Client: What chemical problem does this site on HybE, a [NiFe]-hydrogenase assembly chaperone from Sphaerotilaceae, pose for a 63-residue minibinder?

Target: MLNERIELLERTFRHIATTRMAGVPVLHAPLQVRAVGFAPLPEAPGWLCGVLVTPWFMNLLRLPLQPLADIASASAAGCLEVGHDLQRRIGSEALYFVGAHEERLGHFEQCSLYSPMFHFADQAAAVATAAEVMKLLRNPPAAQAAISSSPTPTPIATPMPSPMPAPPSAQVTRPARRGFLLGRVDPTSTGR

Starting binder: SEEYKKEVKKQYKKLLKFYKDNGLTVKQLKEFMKMSGKEPIYKEILNLKEEEFEGMLEKELKQ

Predicted structure:
Amino acid sequence: MLNERIELLERTFRHIATTRMAGVPVLHAPLQVRAVGFAPLPEAPGWLCGVLVTPWFMNLLRLPLQPLADIASASAAGCLEVGHDLQRRIGSEALYFVGAHEERLGHFEQCSLYSPMFHFADQAAAVATAAEVMKLLRNPPAAQAAISSSPTPTPIATPMPSPMPAPPSAQVTRPARRGFLLGRVDPTSTGR
Amino acid sequence: SEEYKKEVKKQYKKLLKFYKDNGLTVKQLKEFMKMSGKEPIYKEILNLKEEEFEGMLEKELKQ
């Protein structure tokens, strides 16, 4: 069920926040793990899309409704291999997703929107931004204009900015709008 | 591949400044990069042994 999948997503990253990320200086204490706006993707049956807010990142996720526990099932579902990226269309936006894996969740894909999170004053601001992103992606007729006029805060605290949206035409060089996560790879290893 | 290596080197210097400014350990930096979806840019760096990584940081930060 969708709700159980989302609850597992939140529990997984809450656990990470108190274990693998505990005490890390990049954690922004006012923020908490929260899944925002997750719903089925119309163009990709069996996939959920939404924003995961954490104290150290805000990522757009493509999350399989059914867990992809191993590489074979991930490959059959068209999920990116861990660390590999590919441009995918969500609504009218072309966004770079990176394959990821967490034992409890299986394989999924993520697109960095913000990392770190220090420019968000509090949880309400981060959640509002995440909700606005999902609203704009889900209703594309006005989405591009609205997203560029959105009151989305700019990352301030890091030399690795992750602003959104990225201009696709700056592809090879640099992280266009997402700092370095979408710098991707002009590498030979993408897209086989 | 040469353009890719130049790109990685630029992002690497920004990464070193971020590491220094925020006081992350090597392990913490690797976890942050993986979860933030930055892994494709920094895959070579993520695979370095701790000693190799610290040696590179020492060299780069002296500038």

Consultant: The site mixes aliphatic and aromatic side chains with polar and charged ones, so a binder must cover greasy surface without stranding groups that need water or a hydrogen-bond partner. Every structure and binding outcome here is computed, not measured.

Client: Take leucine in place of the binder's Glu7, lysine in place of Glu31, glycine in place of Pro40 and methionine in place of Ile41.

Consultant: That is a large predicted loss, leaving no reliable binding geometry. Glu31 forms a salt bridge with target Arg20, which lysine would probably repel. Pro40 rests against target Asp85 and Val98, and glycine has no side chain to offer them. Either could matter. The starting design remains the baseline.

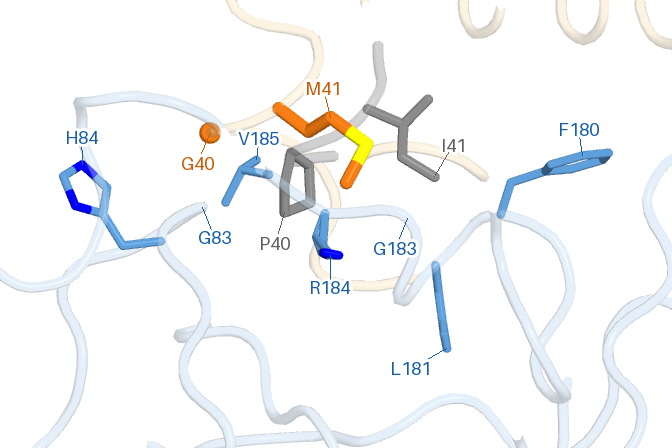
Methionine in place of Ile41 and glycine in place of Pro40, overlaid on the earlier pose, with old side chains gray, new ones orange and target residues, including Gly83 and Arg184, blue. These views use one predicted model apiece and draw its polar contacts as dashes; the text counts only contacts that most of the models share.

Client: What about lysine in place of Met35?

Consultant: Predicted affinity falls sharply. Met35, on the second helix, sits among target Ile16, Met21, Trp56 and Phe57. The variant cannot be placed reliably, probably because burying a charge in that hydrophobic pocket is costly.

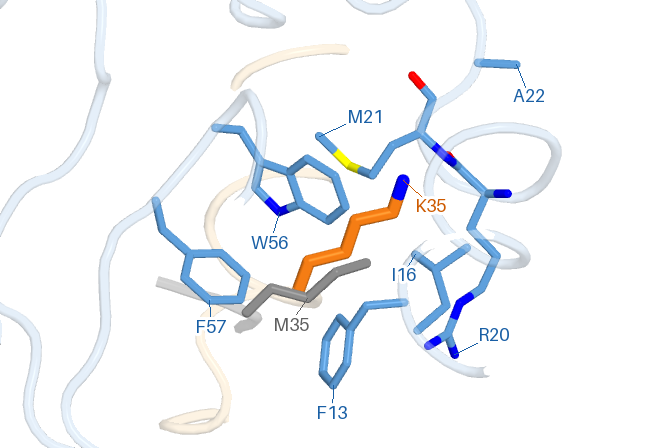
Lysine in place of Met35, overlaid on the earlier pose near target Ile16, Met21 and Trp56.

Client: And leucine in place of Met35?

Consultant: This is a predicted gain and becomes the baseline. Leucine keeps target Ile16, Met21 and Trp56 but gives up Phe57. As the binder shifts, its Ser36 takes over the backbone hydrogen bond to target Asn59 and its Asn22 reaches target Val26, while bonds to target Gln110 and Ser112 disappear. A less flexible hydrophobic side chain may be cheaper to fix in the pocket.

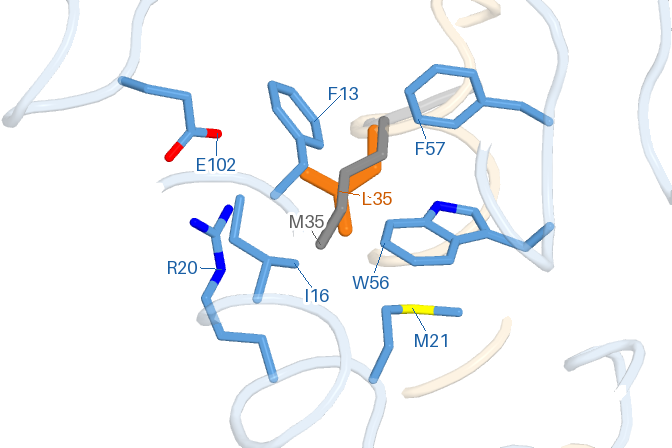
Leucine in place of Met35, near target Ile16, Met21 and Trp56.

Client: How about leucine in place of Tyr4, phenylalanine in place of Gln28, isoleucine in place of Leu35 and asparagine in place of Ser36?

Consultant: The variant scores far below the baseline, with no dependable pose. All the original residues touch HybE: Tyr4 at target Arg177, Gln28 at target Val24, Leu35 in the pocket and Ser36 at target Asn59. Isoleucine branches nearer the backbone than leucine and may fit poorly, but its effect is not isolated.

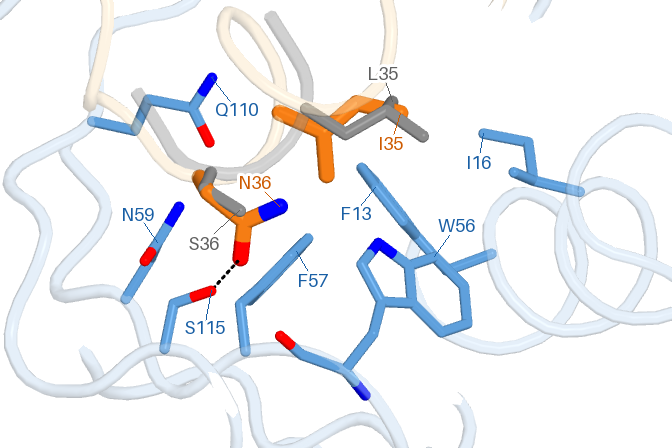
Isoleucine in place of Leu35 and asparagine in place of Ser36, near target Trp56, Phe57 and Asn59.

Client: Consider phenylalanine in place of both Tyr4 and Leu15, aspartate in place of Glu31 and glutamine in place of Lys34.

Consultant: Predicted affinity falls. Aspartate keeps the charge but only grazes target Arg20 and Met21, suggesting that the salt bridge needs glutamate's reach. Position 4 also loses target Arg177. In the shifted pose, binder Phe18 gains target Phe118, while binder Asn22 leaves target Val26.

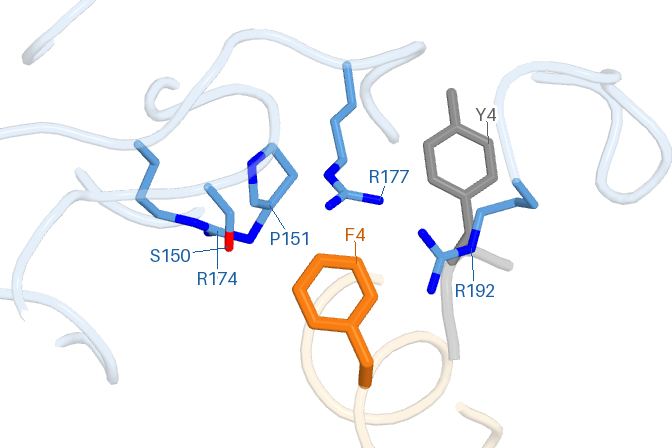
Phenylalanine in place of Tyr4, with the old binder overlaid on the new pose, near target Arg174 and Arg177.

Client: What of arginine in place of each of Gln11, Leu24 and Phe32, with methionine in place of Leu15?

Consultant: The set is computed to be strongly unfavorable, and the binder's placement becomes uncertain. Leu24 covers target Pro25 and Val26, while Phe32 lies against target Met21, Val26, Trp56, Ser115 and Pro116. This largely nonpolar surface probably compensates arginine poorly for losing its water.

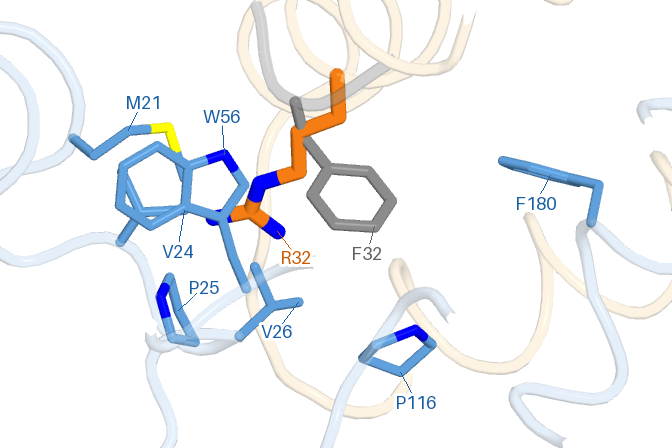
Arginine in place of Phe32, overlaid on the earlier pose near target Met21, Val26 and Trp56.

Client: Suppose we have arginine in place of Gln11, asparagine in place of Lys14, isoleucine in place of Lys17 and tyrosine in place of Phe32.

Consultant: Predicted affinity rises, and all four carry forward. Tyr32 keeps the ring against target Met21, Val26 and Trp56 and adds a hydrogen bond to target Ser115, plausibly suiting a greasy patch with a polar edge. Arg11 bonds to the backbone of target Gly183 and touches target Val185, so the credit may be shared. Positions 14 and 17 make no lasting contact here.

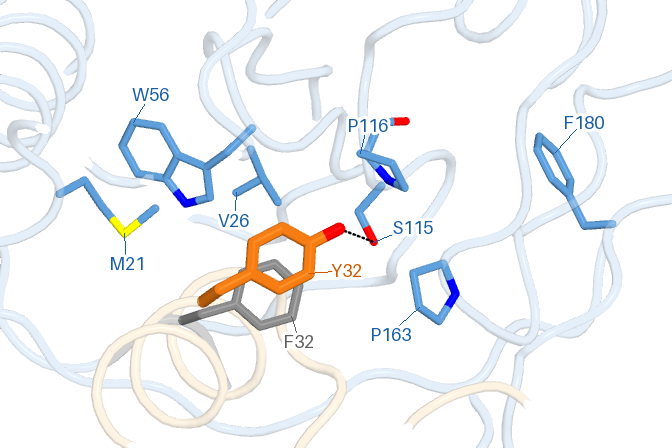
Tyrosine in place of Phe32, near target Met21, Trp56 and Ser115.

Client: And phenylalanine in place of Tyr4, glutamine in place of both Asn14 and Glu31, and lysine in place of Pro40?

Consultant: A large predicted loss follows, without a trustworthy pose. Neutral glutamine cannot keep the salt bridge to target Arg20, and lysine brings a long, charged chain where Pro40 meets target Gly83 and Val98. Tyr4, now against target Val185 and Pro187, loses its hydroxyl too. These effects cannot be separated.

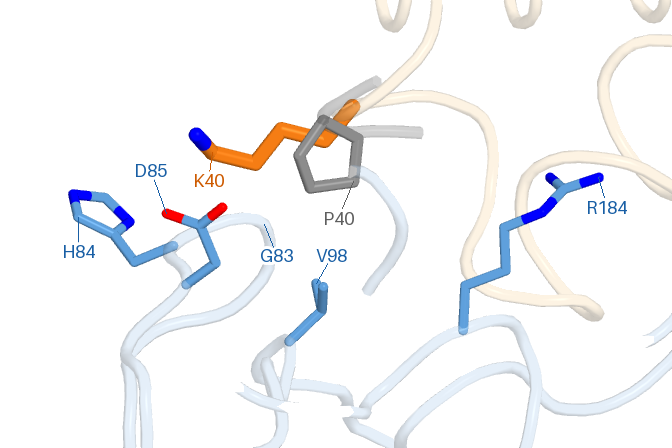
Lysine in place of Pro40, near target Gly83, Asp85 and Val98.

Client: What happens with alanine in place of both Leu16 and Pro40, phenylalanine in place of Lys38 and leucine in place of Glu60?

Consultant: This variant scores above the baseline and replaces it. Position 38, on the third helix, trades a hydrogen bond to target Ser112 for packing against target Ser112, Ser115, Pro163 and Met164. Ala40 fits against target Asp85 and Val98, and binder Glu39 reaches target Gly83. Surface buried by the new ring is a plausible cause, though not an isolated one. Positions 16 and 60 have no persistent target partner.

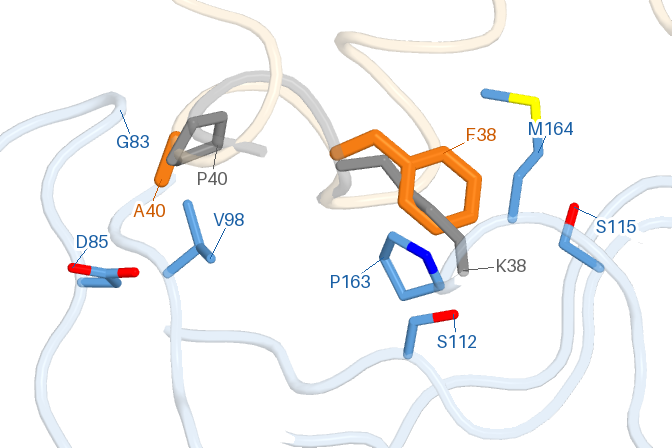
Phenylalanine in place of Lys38 and alanine in place of Pro40, near target Val98, Ser112 and Met164.

Client: Take isoleucine in place of Glu7, lysine in place of Leu35, and methionine in place of both Phe38 and Glu39.

Consultant: Predicted affinity falls steeply, and no reliable complex emerges. Lysine again replaces the residue filling the pocket at target Ile16, Met21 and Trp56. Its earlier result suggests that this could suffice, although losing the Phe38 ring may contribute.

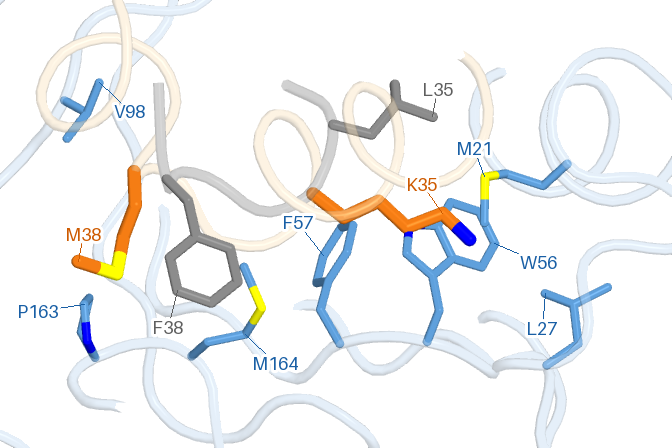
Lysine in place of Leu35 and methionine in place of Phe38, overlaid on the earlier pose near target Trp56 and Met164.

Client: How about leucine in place of Tyr32, histidine in place of Phe38, arginine in place of Glu39 and glycine in place of Ile41?

Consultant: Together they are computed to be highly unfavorable. Leu32 retains the hydrophobic contacts but cannot hydrogen-bond to target Ser115. His38 meets target Pro159 instead of phenylalanine's partners, and binder Ser36 and Ala40 lose their packing. Glycine may also loosen the helix. A new salt bridge from Arg39 to target Asp85 evidently does not compensate.

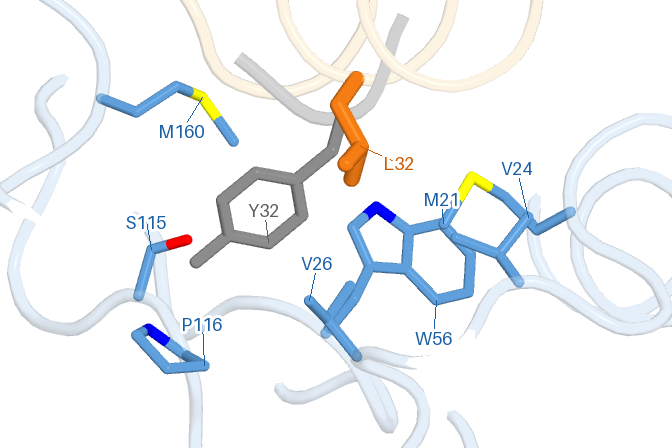
Leucine in place of Tyr32, near target Met21, Trp56 and Ser115.

Client: Consider isoleucine in place of Ser1, leucine in place of Lys34, proline in place of Ala40 and arginine in place of Lys43.

Consultant: That scores far below the baseline. Position 40 loses target Asp85 and Val98, and position 43 exchanges a hydrogen bond with target His84 for contact with target Gly83. Binder Leu35 also loses its backbone bond to target Gln110. Earlier baselines accommodate Pro40, so any penalty from proline probably depends on its neighbors.

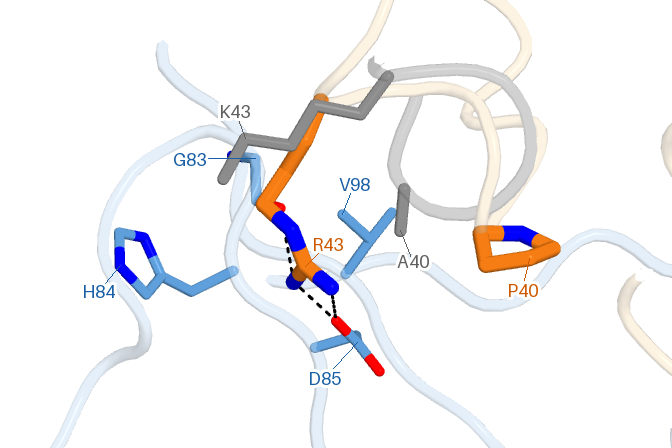
Arginine in place of Lys43 and proline in place of Ala40, near target His84, Asp85 and Val98.

Client: What of alanine in place of Tyr32, lysine in place of both Leu35 and Ala40, and methionine in place of Ser36?

Consultant: The predicted loss is large, with the pose unresolved. Alanine removes the ring and its bond to target Ser115, while Lys35 brings charge to the hydrophobic pocket. Longer chains at 36 and 40 may also crowd target Phe57 and Val98.

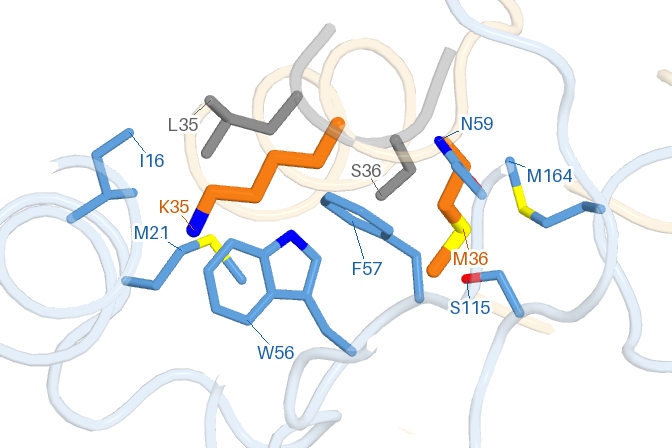
Lysine in place of Leu35 and methionine in place of Ser36, overlaid on the earlier pose near target Trp56, Phe57 and Asn59.

Client: And tyrosine in place of Ser36?

Consultant: Predicted affinity falls a long way. Serine tucks against target Phe57 and makes a backbone hydrogen bond with target Asn59. Tyrosine yields no convincing arrangement, suggesting that this close approach leaves too little room for a ring.

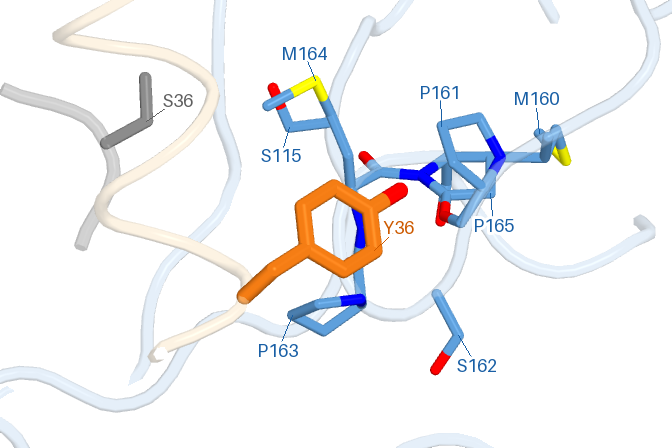
Tyrosine in place of Ser36, overlaid on the earlier pose near target Ser115, Pro163 and Met164.

Client: What about asparagine in place of Arg11, aspartate in place of Gly23, arginine in place of Glu31 and phenylalanine in place of Lys34?

Consultant: This is computed to be very unfavorable, with no well-defined placement. In the baseline, Arg11 no longer holds a steady contact, and Gly23 and Lys34 only brush target Pro25 and Gln110, respectively. Reversing the charge opposite target Arg20 is the clearest suspect, though replacing a loop glycine could also strain the binder.

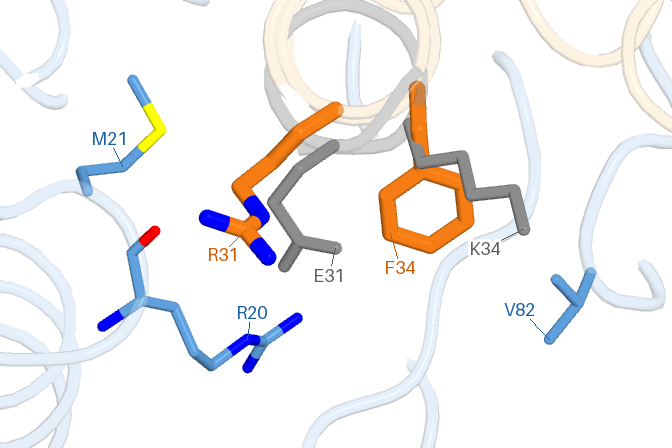
Arginine in place of Glu31 and phenylalanine in place of Lys34, overlaid on the earlier pose near target Arg20, Met21 and Val82.

Client: Which design comes out best overall?

Consultant: The one carrying Arg11, Asn14, Ala16, Ile17, Tyr32, Leu35, Phe38, Ala40 and Leu60. It scores far above the start, and its interface is predicted with confidence.

Its sequence: SEEYKKEVKKRYKNLAIFYKDNGLTVKQLKEYMKLSGFEAIYKEILNLKEEEFEGMLEKLLKQ

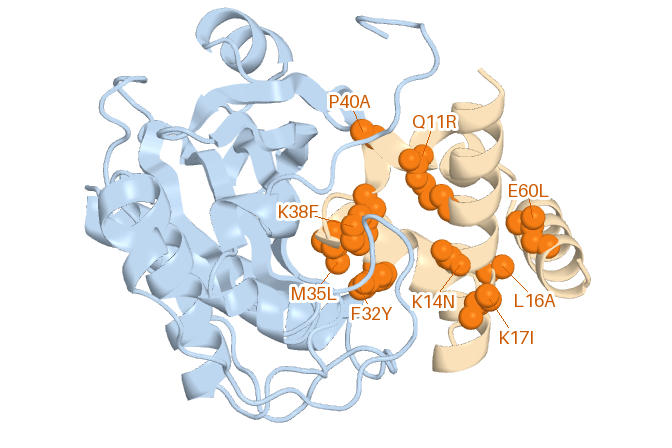
The final complex, with the target pale blue, the binder pale orange and side chains that differ from the start as orange spheres.

Client: So what does this target want from a binder?

Consultant: On the binder's second helix, the predictions favor leucine at 35, in the pocket of target Ile16, Met21 and Trp56, beside a small residue such as serine at 36. Single changes support both preferences.

Combined changes point less directly to tyrosine at 32, bonded to target Ser115, and glutamate at 31, paired with target Arg20. On the third helix, they suggest phenylalanine at 38 against target Pro163 and Met164, a compact residue at 40 against target Val98, and lysine at 43 for target His84. Binder Phe18, Asn22, Leu24 and Gln28 cover the target loop from Val24 to Val26, though their individual importance is unknown.

The predictions argue against lysine at 35 and bulk at 36 and, more tentatively, against charge at 32, lysine at 40, or shortening, neutralizing or reversing the acid at 31.